# A nanobody against aspartate 1-decarboxylase

The surface of aspartate 1-decarboxylase covered by this nanobody centres on a strand near the end of the target chain and the short tail that follows it. Aromatic rings and polar groups lie side by side here, with charged residues around the rim. All structures and binding effects described below come from computation, and none has been measured.

Target sequence: MLMNMLRSLLKSKIHRATVTGGDVNYIGSITIDKKLMDLVDLWSGEEVLVVDNTNGERLVTYAIEGEENSGVIFMNGAAAHKIKKGDSITIIAFAQSETRIKSKVILVGKDNKFVNFLGE

Starting nanobody: QVQLQESGGGLVQAGGSLRLSCAASGTIFRGSQMGWYRQAPGKEREFVAAIKRSGNIAYADSVKGRFTISRDNAKNTVYLQMNSLKPEDTAVYYCAVTEQPPGTDILTYYWGQGTQVTVSS

Backbone model:
């Protein structure tokens, strides 16, 4: 039964990050610098859509924490077949909500350092 | 055009505190980010802190826990409360307003003239 409409809403976005490596033999996930995860309210284990701005591929995986302030963005497992070191990617998480939420969206730059919050 | 006026810099002993202020005139965009950057002699300008009108905040690691950024949207003013100051915080501090056209990741920065902060040991 629907009381209010439950919507899948943008919650977290890391825009134009650069992939720093990958290994097809690791357990599937994406390793993300913890500083970036904290800035966008993304938790370890959270489902993410990864969009490759370089080659147009997109896939779903889950985030795990990388070393804080390292700039790491590492493709673990099967995702490494499609998304390669040096690619520009966007990492997106959604939340289910009956009401509007405030998303946290960041642009990153050289070495995957924070540049700016995007959006409102 | 946005014009920015910083104030609150000065000389302080290590362990002391300062509060920087920056008033913006001219442009007040819903999505604007206000922030602080600093430049020590011989170094590149570095990010210190940023705040969105929405309340999203980011800090450089070197200042987290010691500095607090805040914003008065009615006065278009951003503040930087700097506590537990260290000699390595010595720099010219610049206020910035960043504008982002909706739907893009293109950024335009407007800079203040800077205010000197000197922390003596």
């Amino acid at each position: 039964m629907l009381m209010n409409m439950l919507r899948s809403l943008l919650k977290s976005k890391i825009h134009r990050a650069t992939v720093t490596g990958g290994d097809v033999n690791y357990i599937g996930s994406i390793t993300i610098d913890k500083k970036l995860m904290d800035l966008v309210d993304l938790w370890s284990g959270e489902e993410v859509l990864v969009v490759d701005n370089t080659n147009g591929e997109r896939l779903v995986t889950y985030a795990i924490e990388g070393e804080e302030n390292s700039g790491v963005i590492f493709m673990n497992g099967a995702a490494a077949h499609k998304i390669k070191k040096g690619d520009s990617i966007t990492i997106i998480a959604f939340a289910q909500s009956e009401t509007r939420i405030k998303s946290k969206v960041i642009l990153v730059g050289k070495d995957n350092k924070f540049v700016n919050f995007l959006g409102e | 055009q946005v014009q920015l006026q910083e104030s609150g810099g000065g000389l302080v002993q290590a362990g002391g505190s300062l509060r920087l202020s920056c008033a913006a005139s001219g442009t007040i965009f819903r999505g604007s980010q206000m922030g602080w950057y600093r430049q020590a002699p011989g170094k590149e300008r570095e990010f210190v802190a940023a705040i969105k009108r929405s309340g999203n905040i980011a800090y450089a690691d070197s200042v987290k826990g010691r500095f607090t950024i805040s914003r008065d949207n009615a006065k278009n003013t951003v503040y930087l409360q700097m506590n537990s100051l260290k000699p390595e915080d010595t720099a010219v501090y610049y206020c910035a307003v960043t504008e982002q056209p909706p739907g893009t990741d293109i950024l335009t920065y407007y800079w203040g003239q800077g205010t000197q902060v000197t922390v003596s040991s």

Residues are numbered sequentially along each chain, without an antibody numbering scheme. Every mutation is in the binder, and each mutant is made from and compared with the parent, the best design up to that point.

## The target's strand and tail

The mutant Ser54Asn/Leu107Met changes a CDR2 serine that only grazes target Lys102 and Glu120, and a CDR3 leucine that rests against target Asn116. In this binder, the pair is predicted to reduce binding sharply. No reliable complex emerges, and this mutant alone cannot show which mutation is responsible.

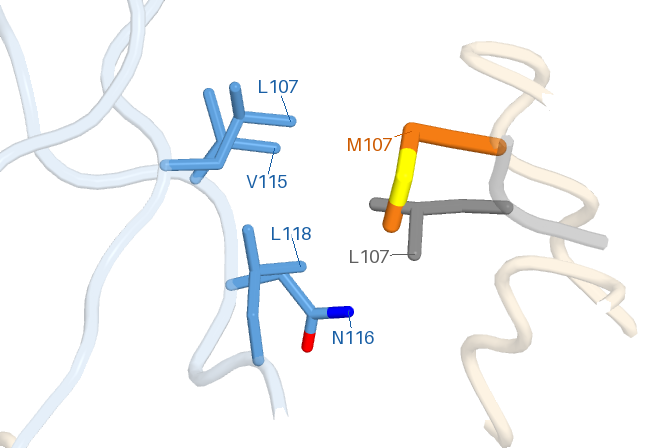
Leu107Met near target Leu107, Val115, Asn116 and Leu118, with the old side chain in gray, the new one in orange and target residues in blue. Throughout, dashed lines are the polar contacts of just the one model drawn; the discussion ignores those that don't recur across predictions.

Ser54Asn alone changes the same lightly engaged serine. With it, the modelled complex seems more tightly bound, and this mutant becomes the parent. Asn54 lies against target Lys102 and Glu120, and its backbone hydrogen-bonds to the lysine. The longer polar side chain probably closes a small gap. By comparison, Leu107Met is the likely cause of the previous loss.

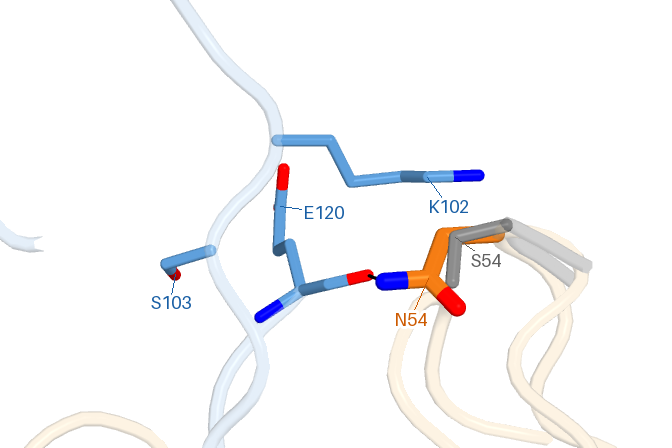
Ser54Asn beside target Lys102, Ser103 and Glu120.

Next comes Lys52Arg/Asn56Asp/Thr98Ser. In CDR2, Lys52 lies on target Phe117 and hydrogen-bonds to the backbone of Phe117 and Gly119, while Asn56 touches target Lys104 and Phe117. Thr98 in CDR3 meets target Asn116. The predicted effect is to strengthen binding, and all three mutations carry forward.

Arg52 keeps the ring contact and the bond to Gly119, Asp56 forms a salt bridge with Lys104, and Ser98 hydrogen-bonds to Asn116. Elsewhere, binder Lys64 pairs with target Glu68, and an unfavorable approach of binder Asp61 to that glutamate disappears. Better charge and hydrogen-bond pairing may explain the gain, but no single mutation can claim it.

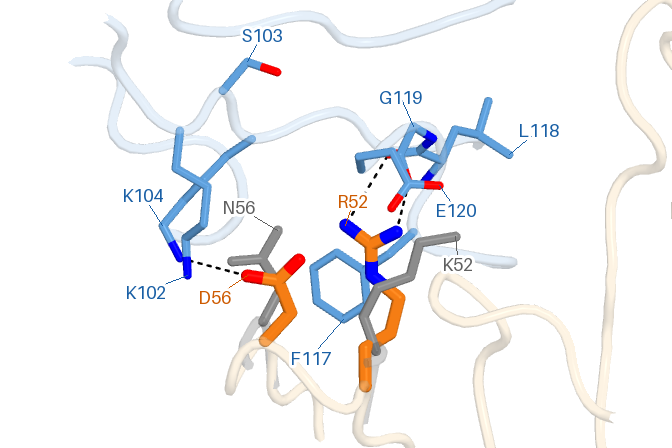
Lys52Arg and Asn56Asp among target Lys102, Lys104, Phe117 and Gly119.

## CDR2 and its neighbours around target Phe117

Asp56Ser/Ser98Asn replaces the binder's partners for target Lys104 and Asn116. Predicted binding is far worse than the parent's, and the binder has no dependable placement. Serine lacks the charge for a salt bridge and asparagine may crowd position 98, so either could contribute.

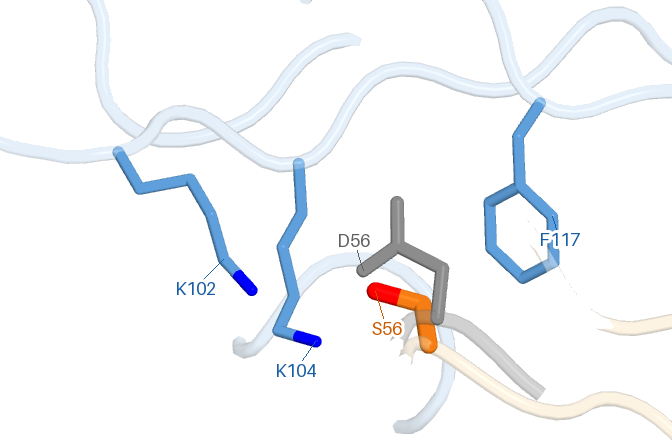
Asp56Ser, overlaid on the parent's pose, near target Lys102, Lys104 and Phe117.

Arg52Ile/Ile57Phe/Leu107Ile alters the arginine contacting target Phe117 and Gly119, a CDR2 isoleucine that skims target Leu39 and Phe117, and the leucine against target Asn116. Together they are expected to reduce binding greatly. The model settles on no clear arrangement. An isoleucine side chain cannot donate Arg52's hydrogen bond, though the other two mutations may also matter.

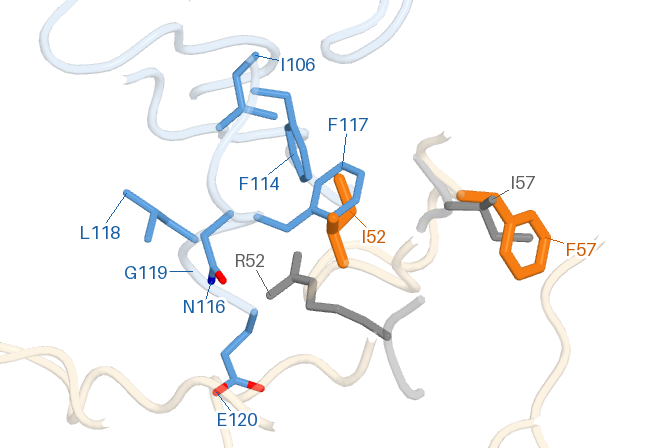
Arg52Ile and Ile57Phe, overlaid on the parent's pose, near target Phe114, Asn116, Phe117 and Gly119.

Arg52Lys/Asn54Ser/Asp56Arg changes the CDR2 residues facing target Phe117, Lys102 and Lys104. The predicted complex seems much more loosely bound, and its geometry is uncertain. Lys52 and Ser54 were both accommodated in the starting design, so suspicion falls on Arg56, which would bring positive charge toward the lysines.

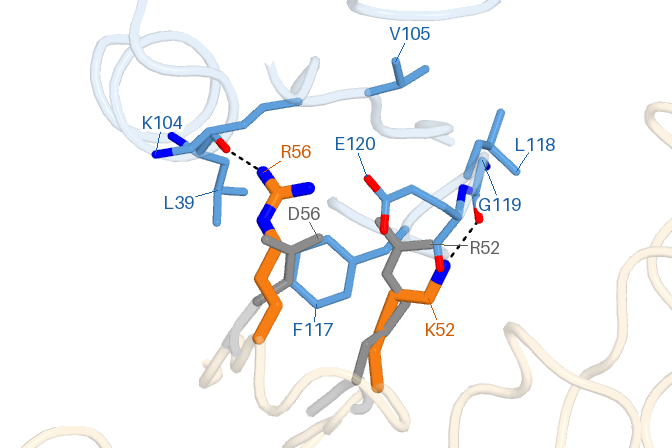
Arg52Lys and Asp56Arg near target Leu39, Lys104, Phe117 and Gly119.

Arg52Lys/Leu107Arg shortens the side chain on target Phe117 and puts a charge in place of the leucine against target Asn116. Its computed effect is to weaken binding severely, leaving no trustworthy structure. Since lysine has served at position 52 before, Arg107 is the likelier culprit.

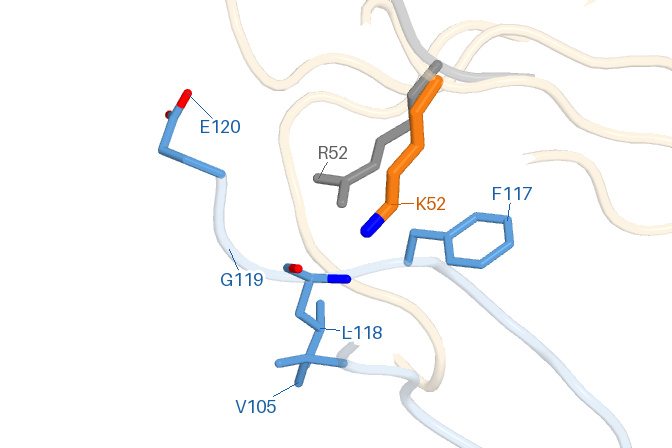
Arg52Lys, overlaid on the parent's pose, beside target Phe117, Leu118 and Gly119.

Asp56Arg alone reverses the charge of the residue that pairs with target Lys104 and touches Phe117. Predicted binding falls far below the parent's, with no convincing docked position. Repulsion from the nearby lysines and added bulk are both plausible causes. This mutation could by itself account for the loss in the triple mutant that contained it.

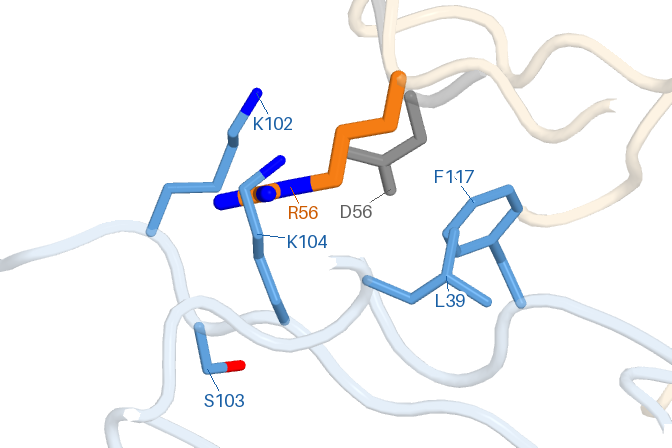
Asp56Arg, overlaid on the parent's pose, near target Lys102, Lys104 and Phe117.

Asp56Glu keeps the negative charge facing target Lys104 and lengthens the side chain beside Phe117 by one methylene. In this binder, it is predicted to reduce binding drastically. No credible complex forms in the model. Charge is evidently not enough: the site seems to suit the shorter reach shared by aspartate and the original asparagine.

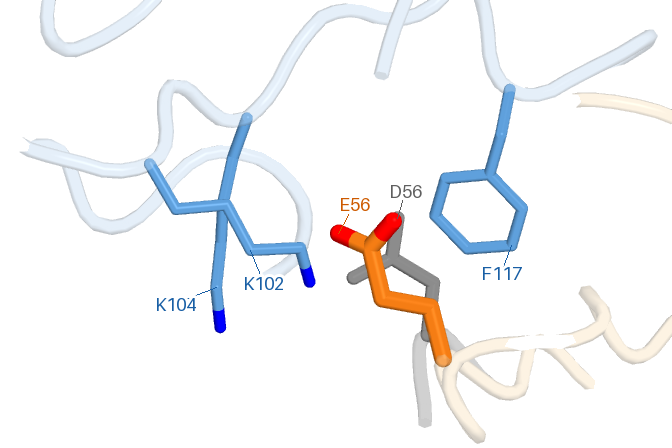
Asp56Glu beside target Lys102, Lys104 and Phe117.

## Around target Asn116 and Arg16

Leu107Arg alone replaces the binder leucine resting on target Asn116. With it, the computed complex seems far more loosely bound, and the binder's position is unresolved. Methionine also appears unwelcome here despite being nonpolar, so leucine's compact, branched shape may matter as much as its lack of charge.

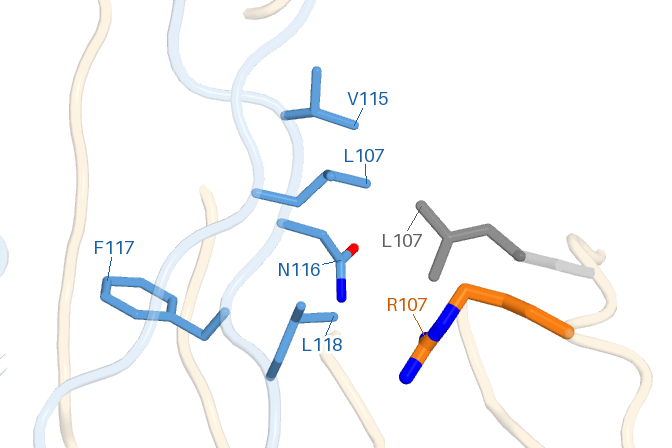
Leu107Arg, overlaid on the parent's pose, near target Leu107, Val115, Asn116 and Leu118.

Gln33Leu/Asp56Phe/Ile57Pro involves a CDR1 glutamine that hydrogen-bonds to target Asn116 and the Phe117 backbone, the aspartate paired with target Lys104, and the isoleucine skimming target Leu39. The modelled effect is to weaken binding greatly, and no well-defined complex results. The new side chains cannot supply those polar interactions, and proline may distort CDR2, but these effects cannot be separated.

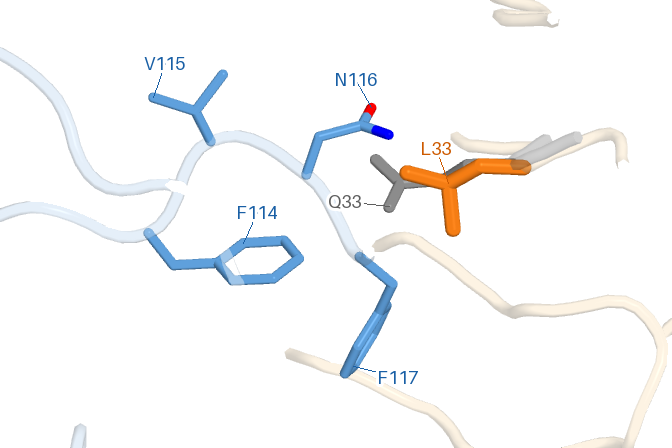
Gln33Leu, overlaid on the parent's pose, along target Phe114, Val115, Asn116 and Phe117.

Asn54Tyr/Ser98Asn enlarges the residues that touch target Lys102 and hydrogen-bond to target Asn116. Binding is predicted to be much worse than the parent's. Tyr54 only brushes Lys102, and Asn98 makes little contact with target Val115 and Asn116. The salt bridge from binder Lys64 to target Glu68 also goes, while binder Asp61 approaches that like charge. The larger residues may shift the whole binder out of its fit.

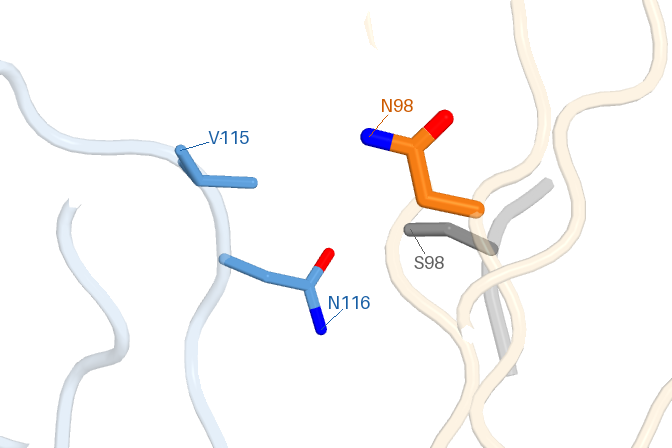
Ser98Asn beside target Val115 and Asn116.

Asp56Asn/Asp105Arg removes the acids that pair with target Lys104 and, from CDR3, with target Arg16. In this binder, the combination is expected to reduce binding heavily, and the model offers no firm placement. Asn56 was tolerated earlier, so setting Arg105 opposite another arginine is probably the greater problem.

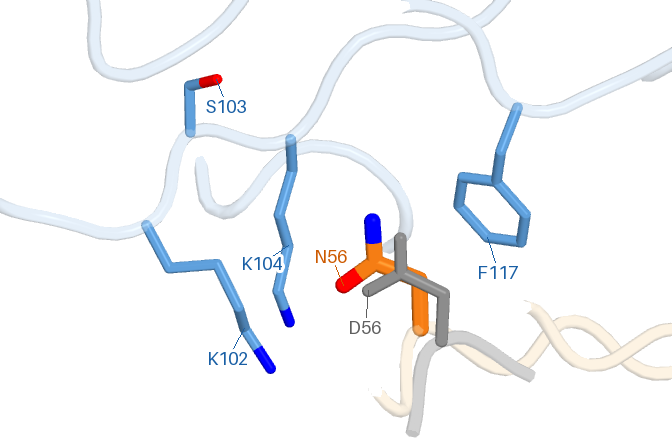
Asp56Asn near target Lys102, Lys104 and Phe117.

## From the target's tail to Phe114

Gly31Arg/Ser32Ala changes two CDR1 residues. Gly31 lies at the edge of target Gly119 and Glu120, and Ser32 has no lasting contact with the target. With these mutations, the predicted complex seems more tightly bound, giving a new parent. Arg31 lies along Glu120 and forms a salt bridge with it, while Ala32 stays clear of the target. The added contact is a plausible cause, although alanine could help by shaping the loop.

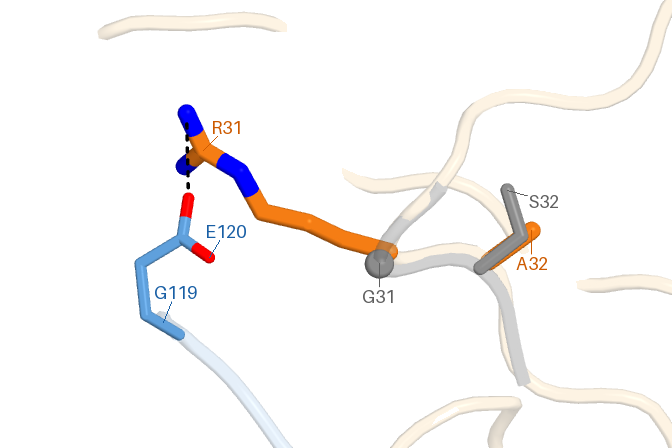
Gly31Arg and Ser32Ala near target Gly119 and Glu120.

Ala50Leu enlarges a CDR2 residue that just reaches target Phe114. Its predicted effect is to weaken binding substantially. Leu50 does press against target Phe114 and Asn116, and some other contacts appear. However, binder Gln33 loses a hydrogen bond to the target Val115 backbone, and binder Asn54 leaves target Lys102. The extra bulk probably displaces neighbours that were already well seated.

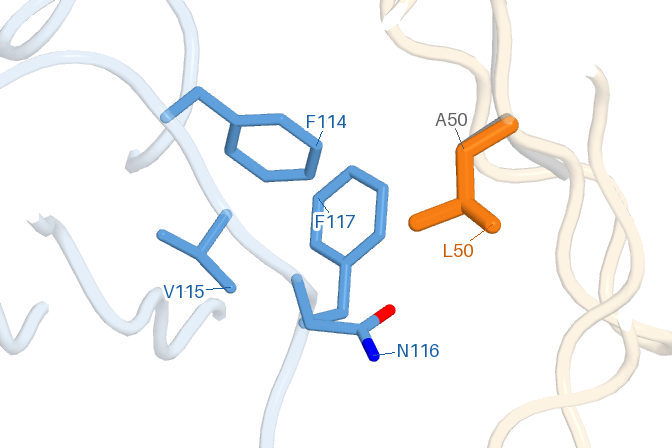
Ala50Leu beside target Phe114, Val115, Asn116 and Phe117.

Arg31Asn/Ile57Tyr replaces the arginine paired with target Glu120 and the isoleucine skimming target Leu39 and Phe117. Predicted binding is better than the parent's, and both mutations are kept. Asn31 trades the salt bridge for a hydrogen bond to the target Gly119 backbone, while Tyr57 remains only lightly engaged. Binder Gln100 also bonds to the Gly119 backbone, and binder Arg52 loses a bond to that of target Leu118. These exchanges do not clearly explain the gain, but they suggest that position 31 need not be charged.

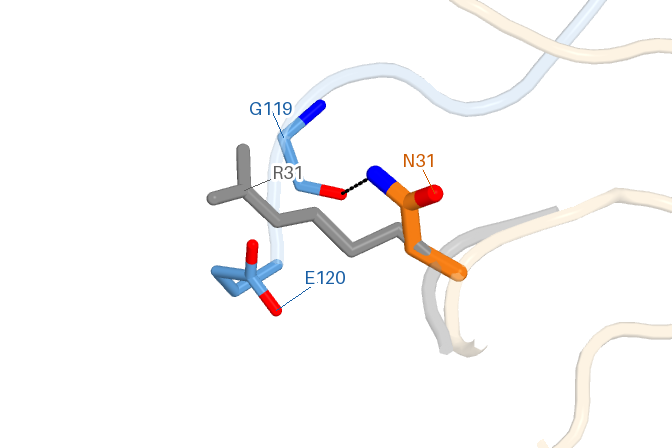
Arg31Asn near target Gly119 and Glu120.

Asn54Arg/Asp56Ala/Ser98Leu changes three polar contacts. In this parent, Asn54 touches target Lys102 and hydrogen-bonds to the Glu120 backbone, Asp56 now pairs with Lys102 while touching Phe117, and Ser98 bonds to target Asn116. The mutations are predicted to reduce binding sharply, with no reliable structure to inspect. Positive charge near Lys102, the missing acid and bulk at position 98 could each contribute.

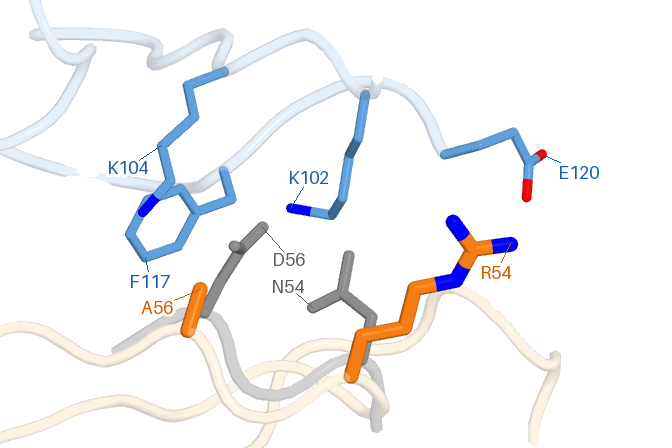
Asp56Ala and Asn54Arg, overlaid on the parent's pose, near target Lys102, Lys104, Phe117 and Glu120.

## The interface as a whole

The best design carries Gly31Asn/Ser32Ala/Lys52Arg/Ser54Asn/Asn56Asp/Ile57Tyr/Thr98Ser. It is predicted to bind far better than the starting nanobody, and its interface is modelled with confidence.

Final nanobody: QVQLQESGGGLVQAGGSLRLSCAASGTIFRNAQMGWYRQAPGKEREFVAAIRRNGDYAYADSVKGRFTISRDNAKNTVYLQMNSLKPEDTAVYYCAVSEQPPGTDILTYYWGQGTQVTVSS

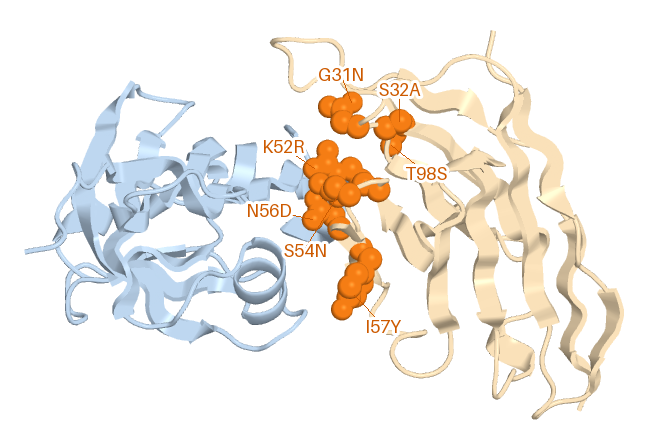
The final complex, with the target in pale blue, the binder in pale orange and side chains that differ from the start as orange spheres.

The predictions favor a binder that covers the target's aromatic rings and hydrogen-bonds along the strand and tail. Binder Phe47 and Ala58 cover target Phe114, and Ala58, Arg52 and Asp56 meet target Phe117. Around target Asn116, the favored set is a hydrogen-bonding Gln33, a small polar Ser98 and a leucine at binder position 107. Binder Asn31, Arg52 and Gln100 supply hydrogen bonds to the backbone of target Gly119.

At the rim, the predictions favor asparagine at binder position 54 and a short acid at 56, facing target Lys102 and Lys104. Binder Asp105 complements target Arg16, and binder Lys64 complements target Glu68. Several of these residues were never varied alone, so their individual worth remains an inference.

The clearest things to avoid are arginine or glutamate at binder position 56, arginine or methionine at 107, and leucine at 50. Larger residues at 98 and positive charge at 105 also look unfavorable, though only in combination with other mutations. At the closely fitted positions, the models favor matching side-chain length and shape as well as charge.